Minibinder variants against a Streptomyces WXG100 family type VII secretion target

Target sequence: MLTFKDVVSADLKPLHEAMLKWEKLPGKMRKVKGDFDSRVKKPFGDSDWRGETAEAVKAQFKRAARELEFAAATAEYVHKSLSDVYRDLDDAKGRLEKCRGGDRRR

Starting binder: MSLKKILEKMFKIIRRIIKNKHPSKSDSEEFVELLEEASDDDDDDDDDDGFVKIFAARVLARPILAIFGLSRSSSA

Folding the sequences together gives this model.
């Protein structure tokens, strides 16, 4: 629960650092998935490996690719959420500091 | 070990299993070593690369472990 005083005095550096770390994750996750698709799933699909074991392996590869994509999308959503919160708090803090700065003319 | 090197080794193990249609015992040993490396490597990596490295290793470990389990219980 945030008060006026909490917003004005808030240290946004930890939030900003978290936002920056999350900014890079979607791209890195998608890179891993792309590499997995091209270097694992494609060679598997091009192979002549068939049978019950091959079908189980195919399901595992499909699950892994889906987990990587979901992780990338989740990281993108988290980053956007953090960016929105950071921007809103930073804007609010700046506006309140301008009011305090103007009132301090004495 | 960097994220790129971890991934190269994991993909190499998997491609070798695909070529042979069966995991070998050396594949198992190499995979375990790679997981230990990915979990304990704190040298020269950025925090973002470290998280991605650990996460990718864990997500990719699941299909590899399943393949090892299938080779023990399946004769197909």

None of these binders was made or tested, and all structures and binding effects are predictions.

The first variant put tyrosine in place of the binder's Ile18, which packed on target Phe44 and Phe61, and methionine in place of its Phe55, which touched target Met29 and Ala71. Against the starting design, the initial reference, it likely lost on binding by a wide margin. No reliable complex emerged. Tyrosine may have been too bulky beside the two phenylalanines.

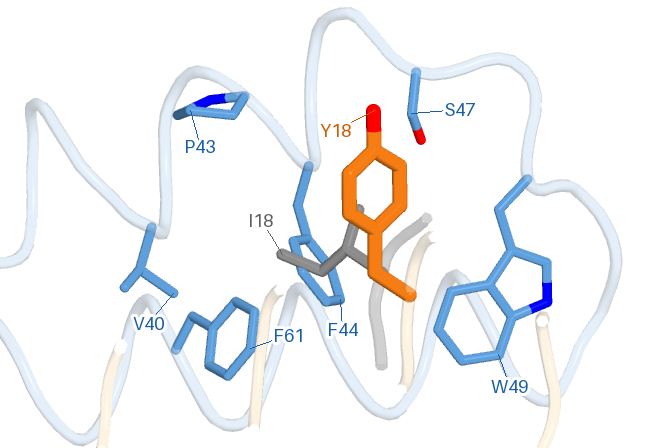
Tyrosine in place of Ile18 near target Phe44 and Phe61, with the old side chain gray, the new one orange and target residues blue. In every panel, a dashed line is a polar contact in that particular model; the text goes by what most predictions agree on, which may be fewer bonds.

Next came leucine in place of binder Lys21, which lay against target Trp49 and formed a salt bridge with target Asp48, and asparagine in place of Ala76, which had no steady contact. The binder was predicted to underperform the reference badly. Its placement became uncertain, plausibly because leucine cannot pair with aspartate.

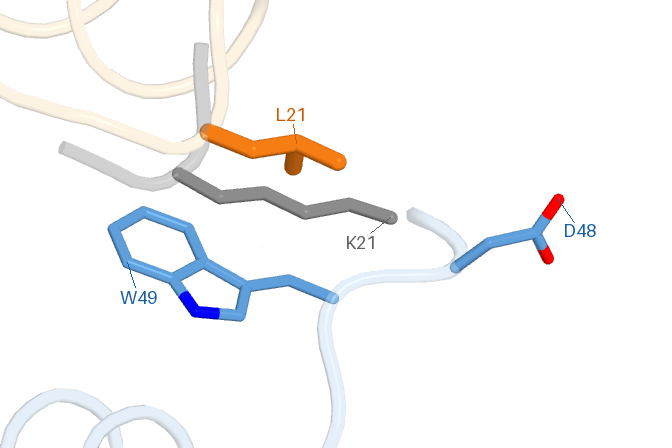
Leucine in place of binder Lys21, near target Asp48 and Trp49.

A loop variant had glutamate in place of binder Asp47 and serine in place of binder Asp48; the former grazed target Lys21 and the latter packed on it. As modeled, the pair appeared to enhance binding. Glu47 formed a salt bridge with target Lys21, Ser48 touched target Leu25 and hydrogen-bonded to target Lys28, and binder Asp46 paired with target Lys24. The acidic loop seemed better aligned with these lysines. This variant became the reference.

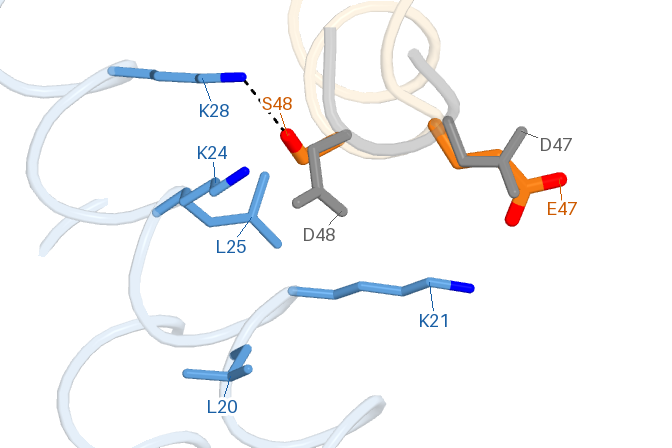
Glutamate in place of binder Asp47 and serine in place of binder Asp48, near target Lys21, Lys24, Leu25 and Lys28.

Leucine in place of Ile18, the contact for target Phe44 and Phe61, was combined with isoleucine in place of Leu70, then resting on target Thr53. Against the reference, this likely lost heavily on binding. Both positions kept their partners and Leu18 added target Trp49, while binder Lys21 stopped packing on target Asp48. These small shifts did not explain so large a drop.

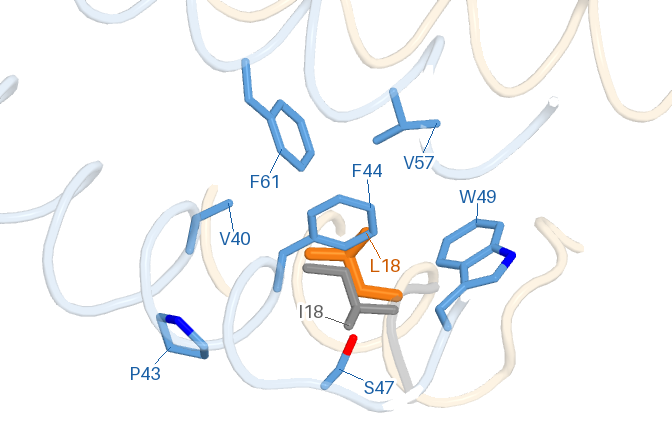
Leucine in place of Ile18, near target Phe44, Trp49 and Phe61.

Another variant had histidine in place of Ser48, which met target Leu25 and Lys28, and phenylalanine in place of Val59, which packed on target Ala64, Glu67 and Leu68. It was predicted to fall far short of the reference, and no dependable pose was found. Either ring could have crowded a site that had held a small side chain.

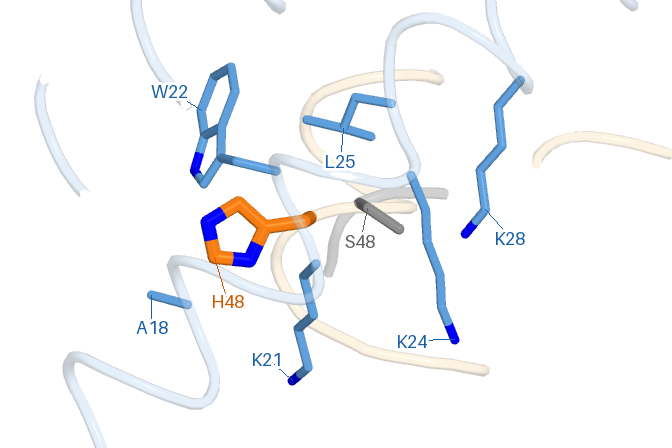
Histidine in place of Ser48, near target Leu25 and Lys28.

Proline in place of Arg15, which lay against the like-charged target Arg39, came with valine in place of Ser74, which lacked a steady partner. In the model, they appeared to impair binding severely. Pro15 only brushed target Arg39. Binder Ile18 gained target Pro43, but it and Ile14 lost target Phe61, and Ala66 lost target Gln60. Proline probably distorted the first helix.

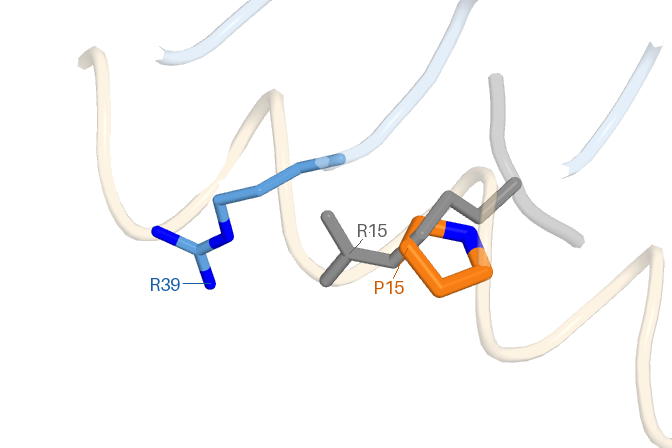
Proline in place of Arg15, near target Arg39.

Histidine in place of Arg15, the neighbor of target Arg39, was paired with lysine in place of Phe51, which packed on target Leu25 and Met29. The variant likely lost to the reference on binding. His15 skimmed target Arg39 and Pro43, and Lys51 held no steady contact. Lost hydrophobic packing at position 51 was the likelier cause.

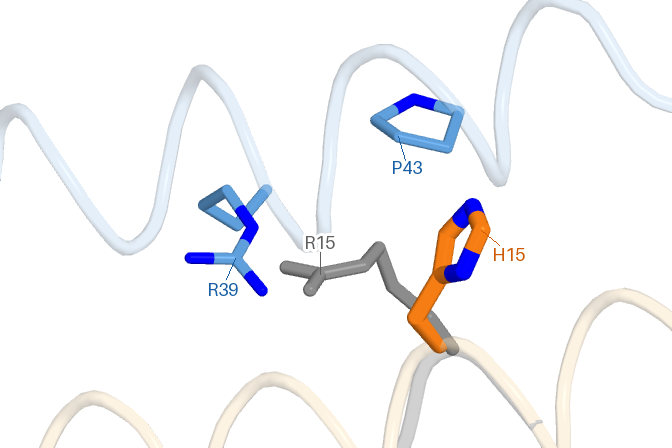
Histidine in place of Arg15, near target Arg39 and Pro43.

Isoleucine in place of Leu7, which touched target Val32, accompanied lysine in place of Val59, which sat on target Ala64, Glu67 and Leu68. The binder was expected to underperform the reference greatly and had no well-defined pose. As with phenylalanine, a larger residue at position 59 may not have fitted, though neither substitution was tried alone.

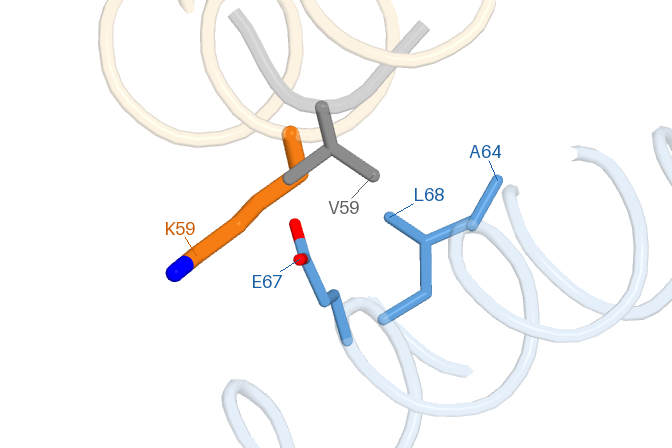
Lysine in place of Val59, near target Ala64, Glu67 and Leu68.

Tyrosine in place of Phe11, which packed on target Asp35, Phe36, Arg39 and Val40, came with leucine in place of Ser28 and alanine in place of Ile64, both without steady target contacts. As modeled, the set appeared to weaken binding sharply. The complex could not be placed reliably. The two substitutions away from the interface might have disturbed the binder's own fold.

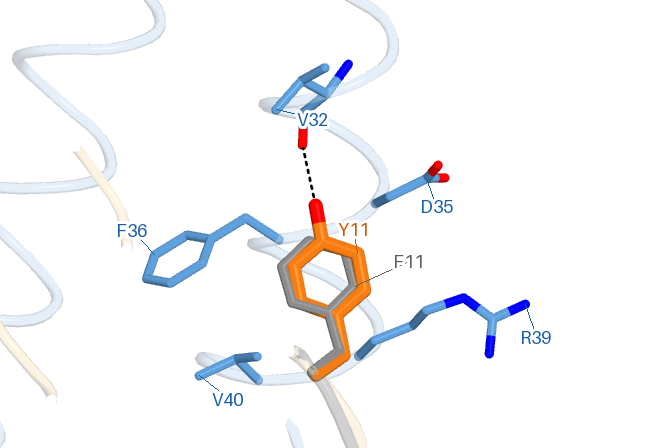
Tyrosine in place of Phe11, near target Asp35, Phe36, Arg39 and Val40.

The next variant had threonine in place of Ser2, which made no steady contact, and valine in place of Pro63, which touched target Gln60 and Phe61. Against the reference, it likely won on binding. Thr2 stayed free, Val63 packed on target Phe61, and Leu70 reached target Ala56, although the Asp46 salt bridge and Val59's contact with target Glu67 disappeared. Removing a proline may have steadied the third helix. Both substitutions were carried forward.

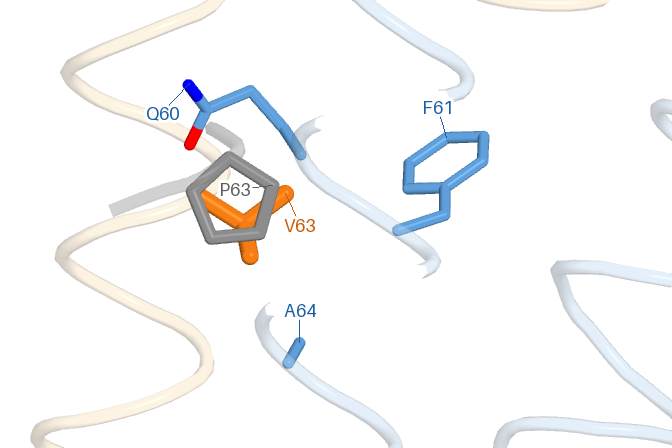
Valine in place of Pro63, near target Gln60, Phe61 and Ala64.

Tyrosine in place of Phe11, which lay on target Asp35, Phe36, Arg39 and Val40, returned with glutamate in place of Phe55, then touching target Met29, Glu67, Leu68 and Ala71, and isoleucine in place of Leu70, then on target Ala56. The binder was predicted to outperform the reference and replaced it. Tyr11 kept the same partners, Glu55 retained target Met29 and Ala71, and Ile70 covered target Thr53, Ala56 and Val57. Binder Phe51, Val52 and Val59 gained target Trp22, Leu25 and Glu67, respectively, while Glu47 lost its salt bridge, Ser48 its hydrogen bond and Arg15 its packing. Broader packing along the third helix may have outweighed those losses. Tyr11 and Ile70 were evidently tolerated here, which pointed to their companions in the earlier setbacks.

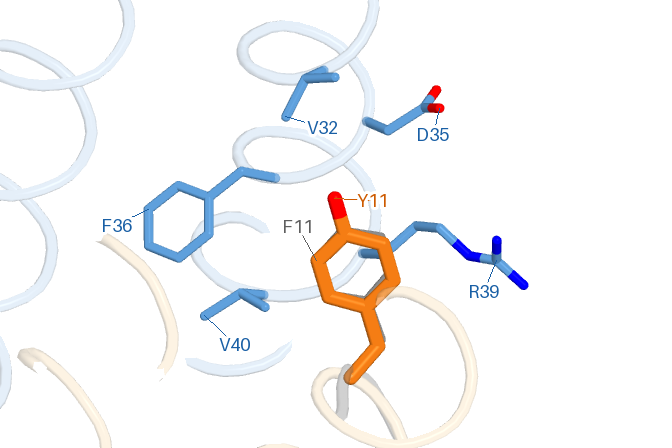
Tyrosine in place of Phe11, near target Val32, Asp35, Phe36, Arg39 and Val40.

Aspartate in place of Glu8, which formed a salt bridge with target Arg39, was joined by valine in place of Ile67, which packed on target Val57 and Phe61. In the model, they appeared to impair binding greatly. Asp8 kept the bridge, but Val67 lost steady contact. Binder Leu7 moved from target Val32 to Asp35, and Tyr11 lost target Asp35 and Phe36, suggesting that the two shorter side chains together let the first helix slip.

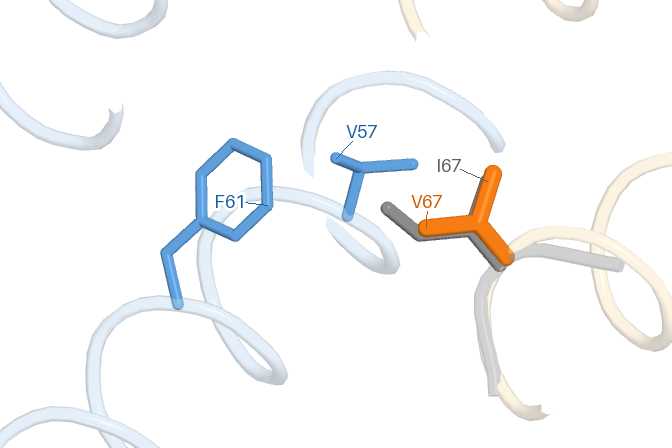
Valine in place of Ile67, near target Val57 and Phe61.

Glycine in place of binder Lys21, the partner of target Asp48 and Trp49, was combined with glycine in place of Ala66, which touched target Gln60. Against the reference, this likely lost on binding. Gly21 made only a backbone hydrogen bond to target Trp49, and Gly66 scarcely reached target Gln60. As with leucine at position 21, the missing salt bridge was a plausible cause.

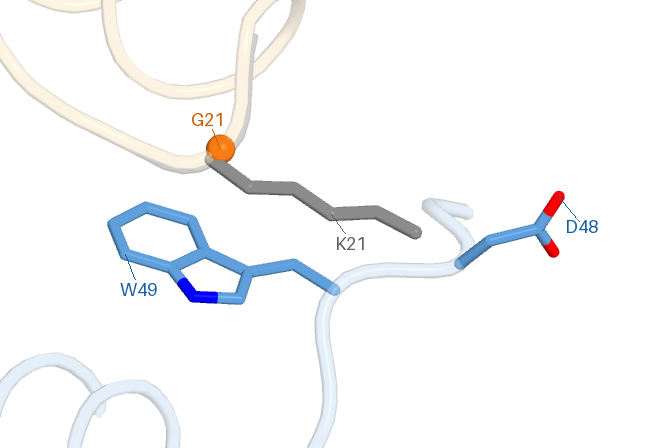
Glycine in place of binder Lys21, near target Asp48 and Trp49.

One variant had tyrosine in place of Asp49, which paired with target Lys28, arginine in place of Phe51, which lay among target Trp22, Leu25, Met29, Ala71, Thr74 and Ala75, and tryptophan in place of Val52, which touched target Leu25, Lys28 and Met29. It was predicted to perform far below the reference, with no trustworthy pose. A lost salt bridge, a charge in a hydrophobic patch and added bulk could each have contributed.

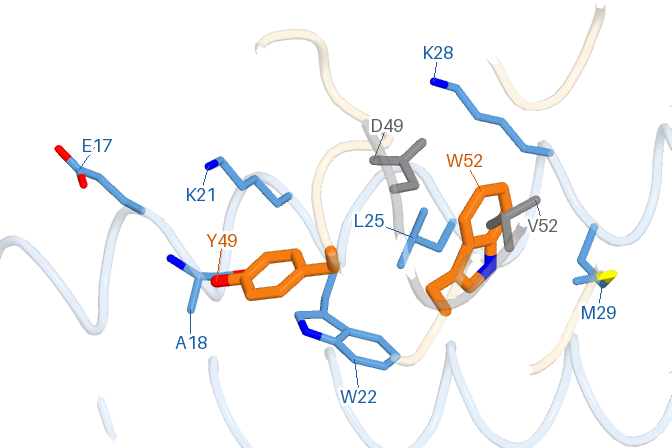
Tryptophan in place of Val52 and tyrosine in place of Asp49, near target Leu25, Lys28 and Met29.

Glutamate in place of Arg15, still close to target Arg39, came with valine in place of Ile67, the contact for target Val57 and Phe61. As modeled, they appeared to leave binding about unchanged, and the reference stayed. Glu15 only grazed target Arg39 and Val67 kept target Val57, while Ile14 lost target Phe61 and Leu60 lost target Phe36. Relief of charge repulsion may have offset the thinner packing.

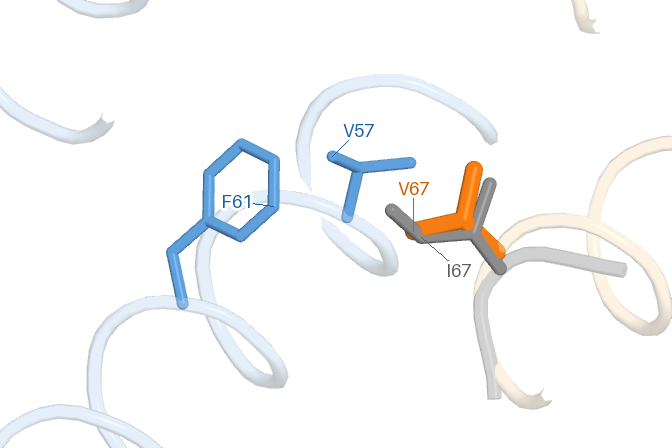
Valine in place of Ile67, near target Val57 and Phe61.

Aspartate in place of Glu8 was then paired with glutamate in place of Arg15, both positions being next to target Arg39. The variant likely tied with the reference on binding and was not kept. Asp8 held the salt bridge, Glu15 had no steady contact, and Val52 lost target Lys28. Either acid seemed workable at position 8 in this setting, and the charge reversal added no salt bridge.

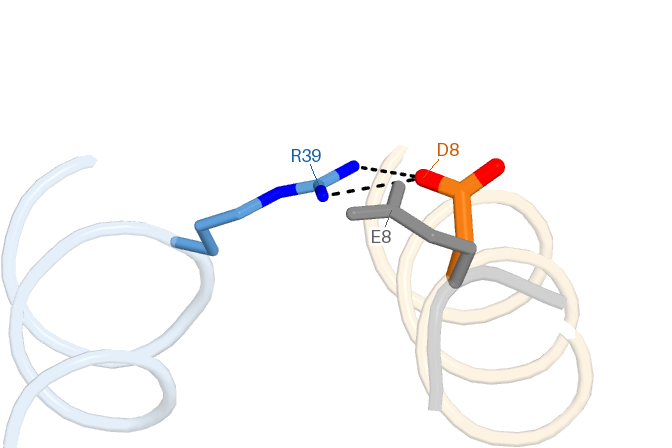
Aspartate in place of Glu8, near target Arg39.

Glutamate in place of binder Val32, which had no steady target contact, accompanied glycine in place of Ala66, which rested on target Gln60. The binder was predicted to perform like the reference, which was retained. Glu32 stayed clear of the target, and Gly66 hardly met target Gln60. That contact seemed dispensable, further implicating position 21 in the double-glycine variant.

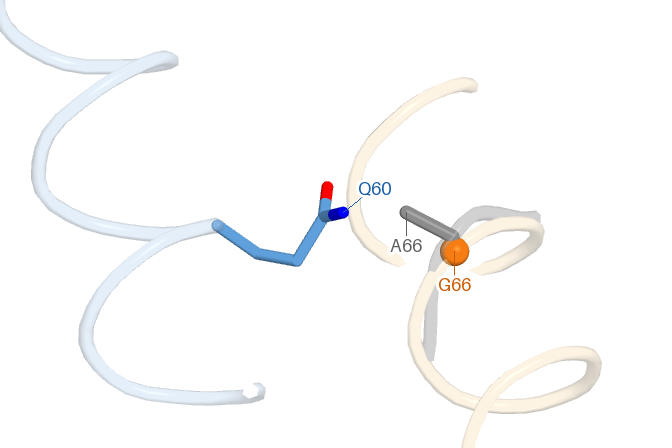
Glycine in place of Ala66, near target Gln60.

The best design carried Thr2, Tyr11, Glu47, Ser48, Glu55, Val63 and Ile70. It had a confidently modeled interface and was predicted to bind far better than the starting binder.

Final binder: MTLKKILEKMYKIIRRIIKNKHPSKSDSEEFVELLEEASDDDDDDDESDGFVKIEAARVLARVILAIFGISRSSSA

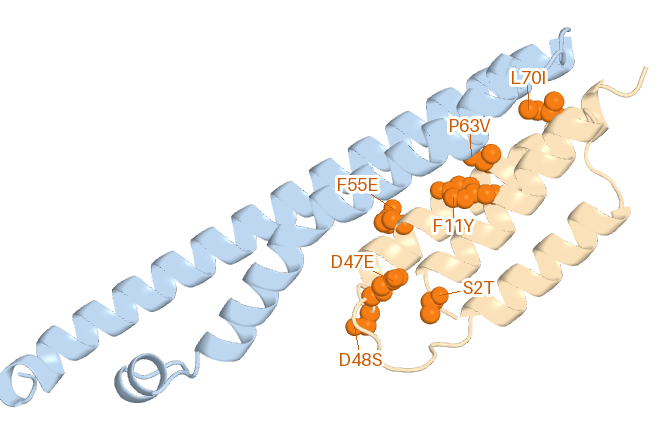
The final complex, with the target pale blue, the binder pale orange and side chains that differ from the start as orange spheres.

Overall, the predictions favored two largely hydrophobic helix faces bordered by salt bridges. On the binder's first helix, that meant an aromatic residue at 11 against target Phe36 and Val40, and isoleucines at 14 and 18 against target Phe61. On the third, it meant Phe51 by target Trp22, Leu25 and Met29, compact valines at 52, 59 and 63, and isoleucines at 67 and 70 over target Val57. The favored charges were an acid at binder position 8 for target Arg39, lysine at 21 for target Asp48, aspartate at 49 for target Lys28, and arginine at 62 for target Glu67. Since substitutions always came in groups, individual effects remained inferences. The predictions argued against proline within these helices, positive charge at 51, larger residues at 52 or 59, replacing Ile18 or binder Lys21, and shortening positions 8 and 67 together.